# Designing a minibinder against MsrA

The target was peptide methionine sulfoxide reductase MsrA.

Target sequence: MSLRLPHLFLFAVLAICGSGLRPAAAAAEVAAPAAHNEVITLGGGCFWCLEAVYTELKGVTKVESGYAGGTVANPDYRQVSSGSTGHAEVVQITFDPAQLSLENLLRVYFTIHDPTTLNRQGNDAGTQYRSIAFYRDDKQKAAIDNAIAETAASNEWTGKIVTQVVPFKVFYKAENYHQQYFELHGEEPYCQLVISPKIAKFRKHFHDLLKTS

Starting binder: MKVKATFEKKDDIYYIVFEDSPKPLELNETVYKAIKKVKEGKIRLELNGKYFNLEVSSNGFEVEVVDQ

Co-folded model of the target and the binder:
Amino acid sequence: MSLRLPHLFLFAVLAICGSGLRPAAAAAEVAAPAAHNEVITLGGGCFWCLEAVYTELKGVTKVESGYAGGTVANPDYRQVSSGSTGHAEVVQITFDPAQLSLENLLRVYFTIHDPTTLNRQGNDAGTQYRSIAFYRDDKQKAAIDNAIAETAASNEWTGKIVTQVVPFKVFYKAENYHQQYFELHGEEPYCQLVISPKIAKFRKHFHDLLKTS
Amino acid sequence: MKVKATFEKKDDIYYIVFEDSPKPLELNETVYKAIKKVKEGKIRLELNGKYFNLEVSSNGFEVEVVDQ
């Protein structure tokens, strides 16, 4: 129970010990190629907007709306919307990098949200709507940094990019009614006034990356 | 479709809130001034390249997104 023996001291004595007895040969026979899904967590305005876009991308297998980057554990929507938790609205995207490169995923991100407005996305004001990208390793961090540099050089946005680039710690999935919100509620005024224009821009710019319908 | 809306003011910023959405939207000063001048009737407003009608009456505010 308490003997997670990751430490060198116990392996020195009990290497020796049966807990390290998984034969290397058995592991080699199980090494059939696995699907290489990758996960990235991104915030940039309303998570309904981000979810609606990323569910249309080829190679994306799951998109979950939620909260990240704050200090309160297990927050709910009301707490996050108050601005008191430090959380941003985010999407957690699971994708197959053989079908969708991280570079193209991030080009979509920096096209569909304004990364130059501190603690705001269009008509959505508050720290929960901030531009923020979470990296899980150095490769993700480098890809995010490169996407920021590429976006800055493109003149697509007239302001300074203020996207926070921070290490991933934890993602809290939002309440069930937030999931697939645009799919279920697309005729509502918010969806028509805020989300639909972003989807139209996305489809125009990234036609070749869309799932086949 | 027509949806009831309310206006909220917080820290000198005006918001519109649609009855069926928990997400308030910030209004700019130009939109706020246009709404303030209407006691009763319908005004057409633009947000994010979309048009909507705001109907002001004794029963409050109703919003209809204009098809394009």
């Amino acid at each position: 129970m308490s003997l997670r023996l990751p430490h060198l001291f116990l392996f020195a004595v009990l290497a020796i010990c049966g807990s390290g007895l998984r034969p290397a040969a058995a592991a080699a026979e199980v090494a059939a190629p696995a699907a290489h899904n990758e996960v990235i967590t991104l915030g940039g305005g309303c998570f309904w907007c981000l979810e609606a876009v990323y569910t249309e991308l080829k190679g994306v297998t799951k998109v979950e709306s939620g909260y990240a980057g704050g200090t309160v554990a297990n927050p709910d929507y009301r707490q996050v919307s108050s601005g008191s938790t430090g959380h941003a609205e985010v999407v957690q995207i699971t994708f197959d990098p053989a079908q969708l490169s991280l570079e193209n995923l991030l080009r979509v991100y920096f096209t569909i949200h304004d990364p130059t407005t501190l603690n705001r996305q269009g008509n959505d004001a508050g720290t929960q709507y901030r531009s923020i990208a979470f990296y899980r390793d150095d490769k993700q961090k480098a890809a995010i940094d490169n996407a920021i540099a590429e976006t800055a050089a493109s003149n697509e946005w007239t302001g300074k990019i203020v996207t926070q680039v921070v290490p991933f710690k934890v993602f809290y999935k939002a309440e069930n009614y937030h999931q697939q919100y645009f799919e279920l509620h697309g005729e509502e005024p918010y969806c028509q006034l805020v989300i639909s224009p972003k989807i139209a821009k996305f489809r125009k710019h990234f036609h070749d990356l869309l799932k086949t319908s | 479709m027509k949806v009831k809306a309310t206006f909220e003011k917080k820290d000198d910023i005006y918001y519109i809130v649609f009855e069926d959405s928990p997400k308030p939207l910030e209004l700019n000063e130009t939109v706020y001034k246009a709404i303030k001048k209407v006691k009763e009737g319908k005004i057409r407003l633009e947000l994010n390249g979309k048009y909507f009608n705001l109907e002001v009456s004794s029963n409050g505010f109703e919003v209809e997104v204009v098809d394009q």

All structures and binding changes described here were predicted by computation, not measured in experiments.

## Contacts near target N123 and the E188–V194 stretch

The first trial introduced L47R, and computed binding went down relative to the starting design, which remained the reference (the best design so far). Binder L47, on the third strand, had packed against target N123 and L193. With arginine, the binder could not be placed reliably, perhaps because a long, charged side chain suited that leucine contact poorly.

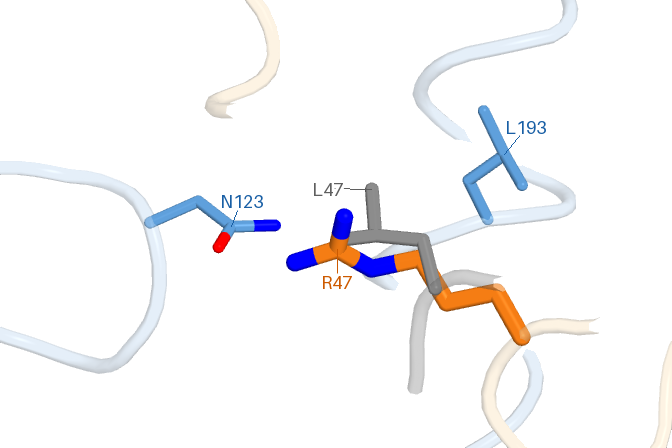
L47R beside target N123 and L193, with the old side chain in gray, the new one in orange and target residues in blue. Dashes in these pictures mark polar contacts in a single prediction; some don't hold up in repeat predictions, and the text doesn't count them.

With L25E, the modelled interface deteriorated. The binder's loop residue L25 had rested against target N123, Y190 and V194, and the variant had no dependable binding mode. Partly burying a carboxylate among these largely nonpolar neighbours was probably costly.

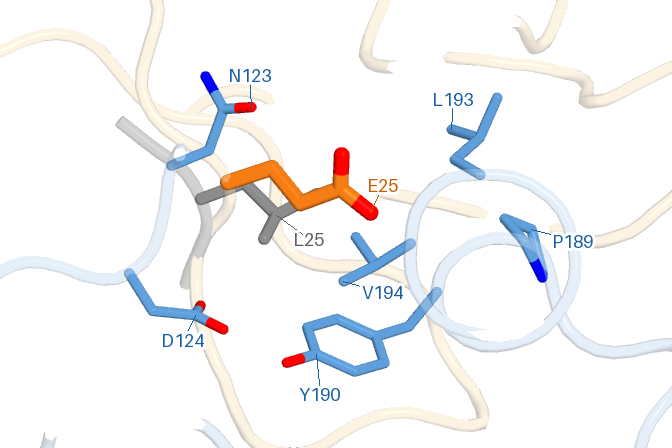
L25E laid onto the reference pose, near target N123, Y190 and V194.

D20E left computed binding about the same and was not kept. Binder D20, in a loop, had touched target E188, putting like charges close together. Glutamate gave up that contact and only grazed target Y181, so any relief from repulsion may have been offset by lost packing.

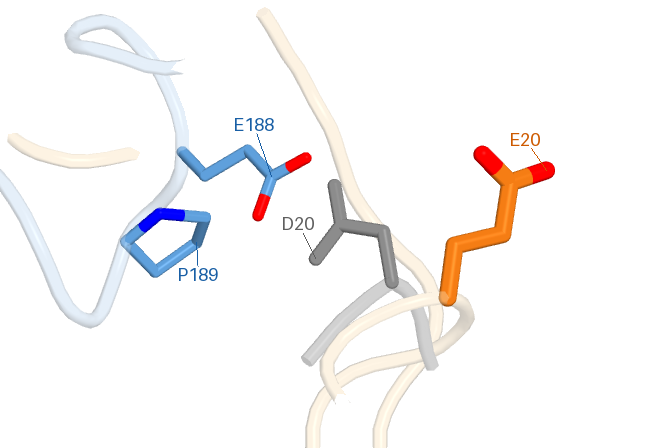
D20E with target E188 and P189.

Computed binding went down with V65W. On the binder's fifth strand, valine had fitted against target P189, Q192 and L193. Tryptophan left the placement uncertain, suggesting that its ring system needed more room than this patch offered.

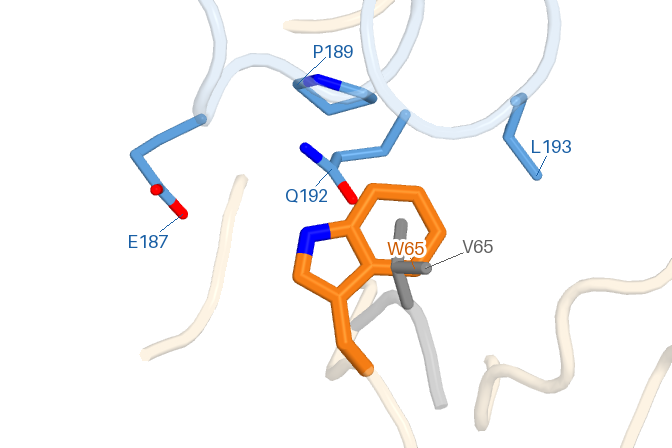
V65W near target P189, Q192 and L193.

The next trial, N48W, made the modelled interface deteriorate. The binder's loop residue N48 had formed a hydrogen bond to the backbone of target L193. No convincing complex emerged with tryptophan, which presumably could not reproduce the small amide's geometry.

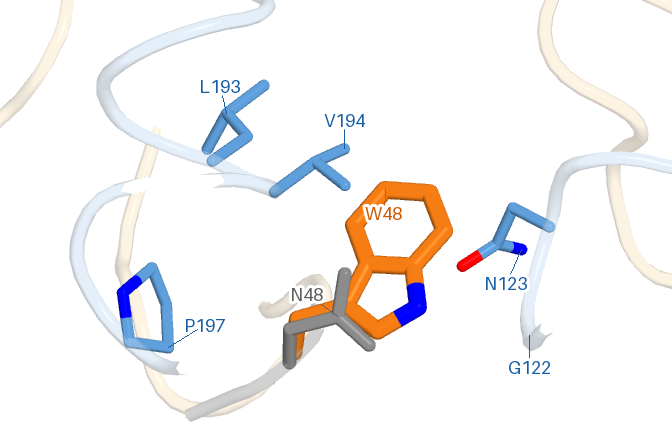
N48W overlaid on the reference pose, with target L193, V194 and P197.

## The pocket around target C46, W48 and E89

K23D sent computed binding down. From a binder loop, K23 had reached among target C46, W48 and Y190, hydrogen bonding to Y77 and forming a salt bridge with E89. The aspartate variant had no trustworthy pose. A short acid was a plausible mismatch for a pocket that required reach and already held a negative charge.

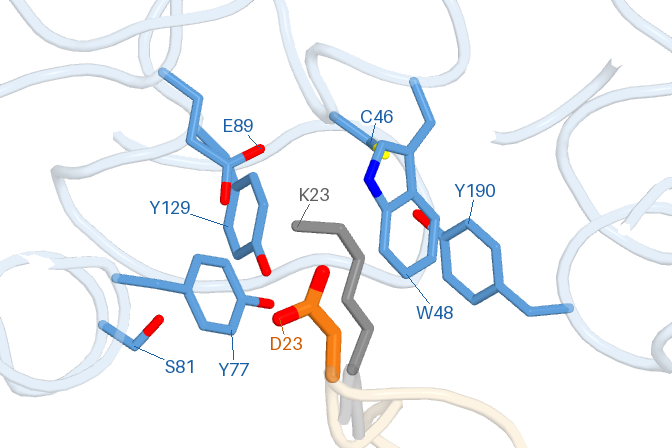
K23D laid onto the reference pose, among target C46, W48, Y77, E89 and Y190.

The modelled interface deteriorated under P22V. Binder P22 had lain against target W48 and Y77, whereas valine's contacts could not be assigned with confidence. Proline both packs well on aromatic rings and restrains a loop, and losing either property could have mattered.

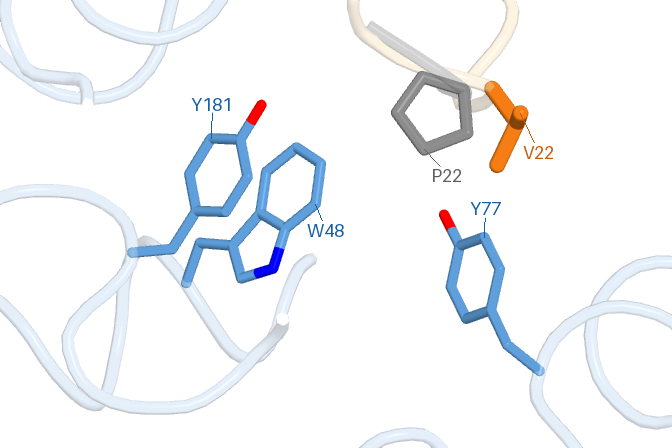
P22V beside target W48, Y77 and Y181.

With K23R, computed binding went up, and this variant became the reference. Binder R23 preserved the lysine's contacts, including the salt bridge to target E89, while adding packing against target F47 and Y77 and a hydrogen bond to Y129. The broad guanidinium group apparently retained the useful positive charge while engaging more of the pocket's aromatic lining.

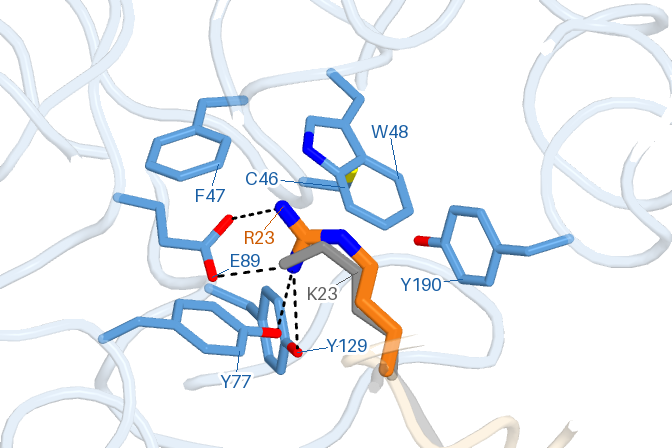
K23R among target F47, W48, Y77, E89 and Y129.

## The binder's strands and target L193

F52Y drove computed binding sharply down from the new reference. Binder F52, on the fourth strand, had made a nonpolar contact with target L193, and the tyrosine variant could not be positioned reliably. Since only a hydroxyl was added, crowding or burial of an unpaired polar group was a possible cause.

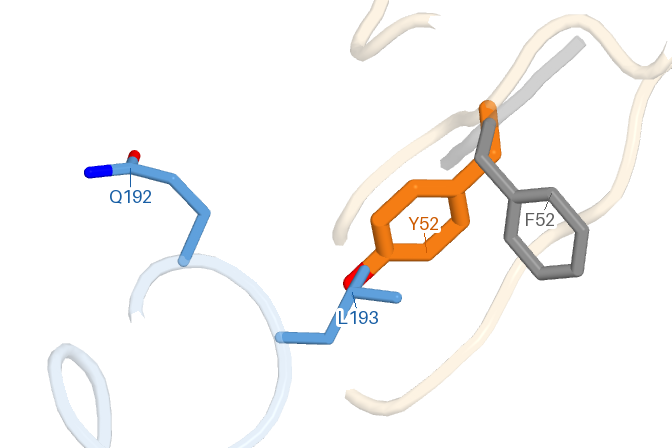
F52Y superimposed on the reference pose, beside target Q192 and L193.

The modelled interface deteriorated greatly with V65Y. The binder valine's fit against target P189, Q192 and L193 gave way to an uncertain pose. Together with the tryptophan trial, this suggested that position 65 had little space for a large aromatic side chain.

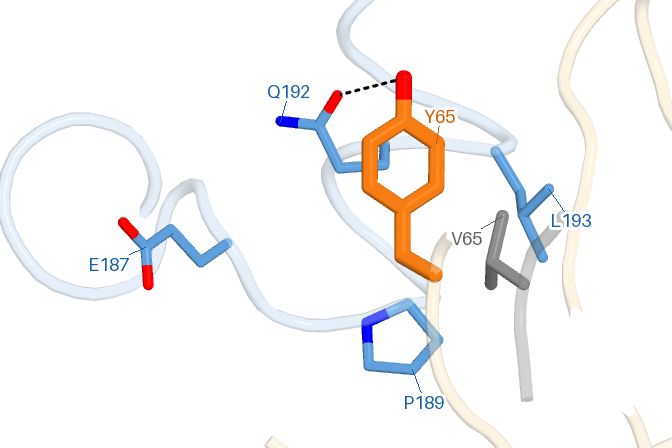
V65Y with target P189, Q192 and L193.

K10M produced essentially no change in computed binding and was set aside. Neither lysine nor methionine at this position on the binder's first strand touched the target consistently. The hydrogen bond from binder R23 to target Y77 disappeared, with no evident net cost.

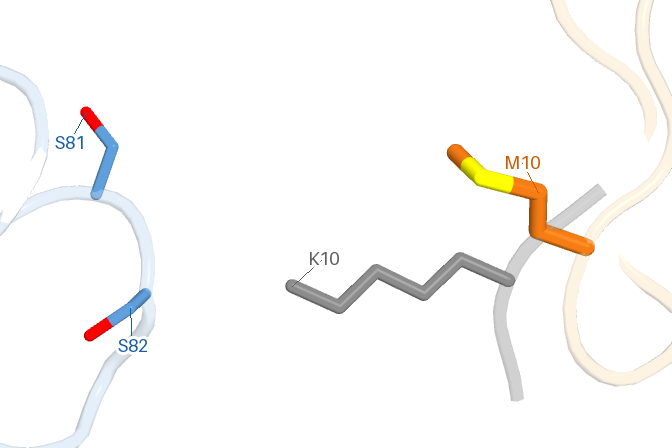
K10M with target S81 and S82.

## The target loop around N123

E26H improved the modelled interface greatly and joined R23 in the reference. The binder's loop residue E26 had formed a salt bridge with target R120, along with backbone hydrogen bonds and packing to N123. Histidine instead packed against target N123 and D124. Elsewhere, binder P22 traded its packing on target Y77 for Y181, and binder L25 lost contact with target Y190 and V194.

Removing a negative charge near target D124 may have outweighed the lost salt bridge. The changes at other residues also suggested that the binder had settled somewhat differently, so the benefit need not have been purely local.

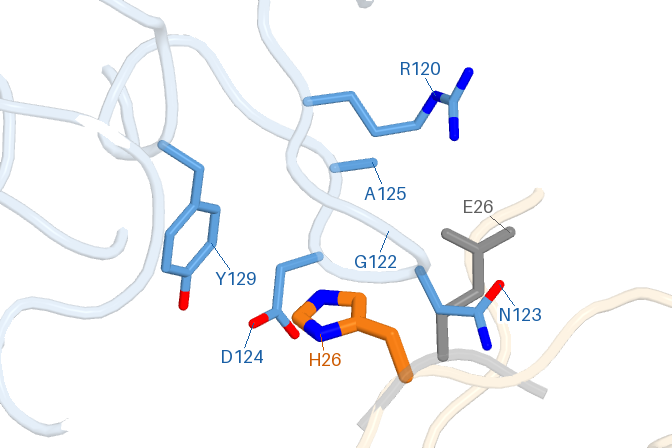
E26H beside target R120, N123, D124 and A125.

## The binder's framework, the E89 pocket and target P189

Computed binding went up with L54V, which was carried into the reference. Neither leucine nor valine at this site on the binder's fourth strand made a lasting target contact, so contacts did not explain the gain. Valine's preference for strands offered one possible indirect reason.

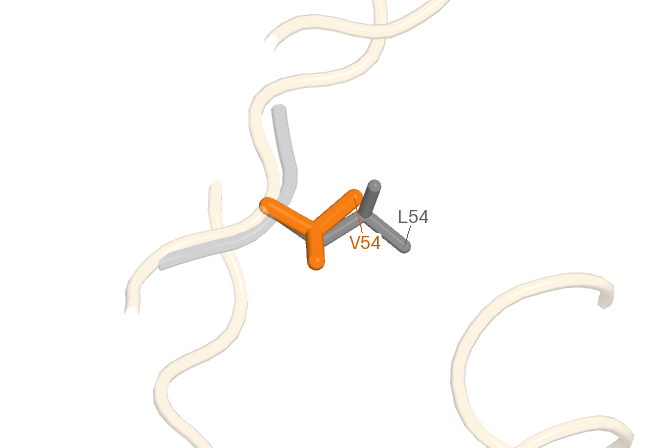
L54V, with no target residue close enough to be drawn.

The reversal R23K brought computed binding down, so arginine stayed. The binder's lysine still touched target C46, W48 and Y190, hydrogen bonded to Y77 and paired with E89, but it lost the packing against Y77 and the hydrogen bond to Y129. This supported the inference that arginine contributed shape and hydrogen bonding beyond its charge.

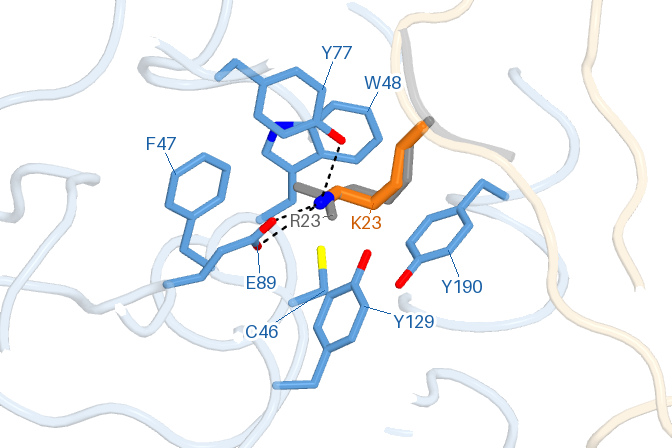
R23K among target C46, W48, Y77, E89 and Y129.

After D12G, the modelled interface was much as before, and the reference was retained. This binder loop position had no persistent target contact as either aspartate or glycine, consistent with its indifference to the mutation.

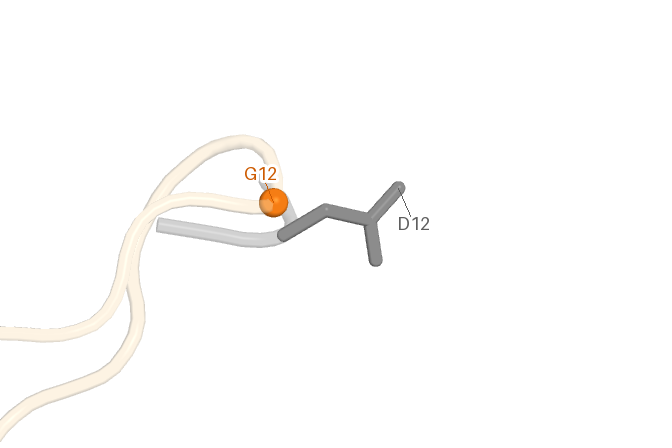
D12G, with no target residue near enough to show.

Computed binding held about level with K33E, which was not adopted. Neither side chain on the binder's helix engaged the target steadily, which probably explained why even a charge reversal mattered so little.

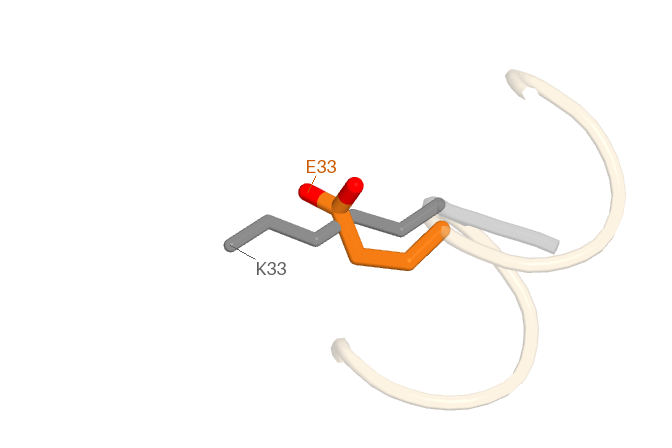
K33E, with no target residue within drawing range.

F18Y caused the modelled interface to deteriorate and was discarded. On the binder's second strand, F18 had rested on target P189. Tyrosine kept that contact, added packing against target E188 and hydrogen bonded to the backbone of Y190.

Meanwhile, binder H26 lost hydrogen bonds that it had by then been making to the backbones of target N123 and A125, and exchanged its packing on D124 for a hydrogen bond. The local gains seemed to have come at a greater cost elsewhere in the interface.

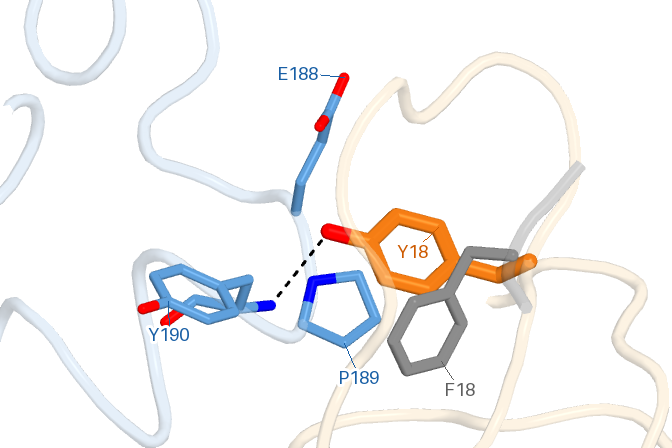
F18Y beside target E188, P189 and Y190.

## The interface as a whole

The best design combined K23R+E26H+L54V. Its computed binding was far above that of the start, and its interface was predicted with confidence.

Final binder: MKVKATFEKKDDIYYIVFEDSPRPLHLNETVYKAIKKVKEGKIRLELNGKYFNVEVSSNGFEVEVVDQ

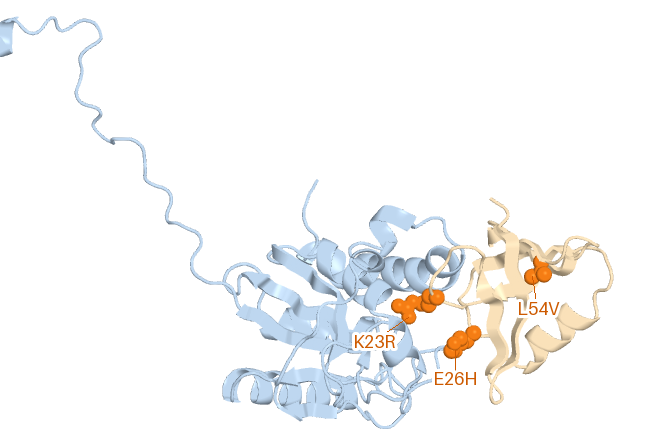
The final complex, with the target in pale blue, the binder in pale orange and side chains that differ from the start as orange spheres.

The predictions favored a long, positive side chain at binder position 23, where arginine paired with target E89 and hydrogen bonded to Y77 and Y129. Beside it, they preferred proline at position 22, which finally lay against target W48, Y177, H178 and Y181. At binder position 26 they favored histidine over glutamate, contacting the target loop from N123 to A125.

Around target P189 and L193, the preferred binder surface was largely nonpolar, with phenylalanines at 18 and 52 and a compact valine at 65. Binder N48 supplied a hydrogen bond to the target backbone, while binder M1, V3 and K50 added packing that no trial tested. Away from the interface, valine was favored over leucine at position 54.

The predictions argued against an acid at binder position 23, tyrosine at 18 or 52, and bulky aromatics at 48 or 65. They also disfavored the charged replacements tried for binder L25 and L47 in the starting design, although neither leucine made a steady target contact in the final complex.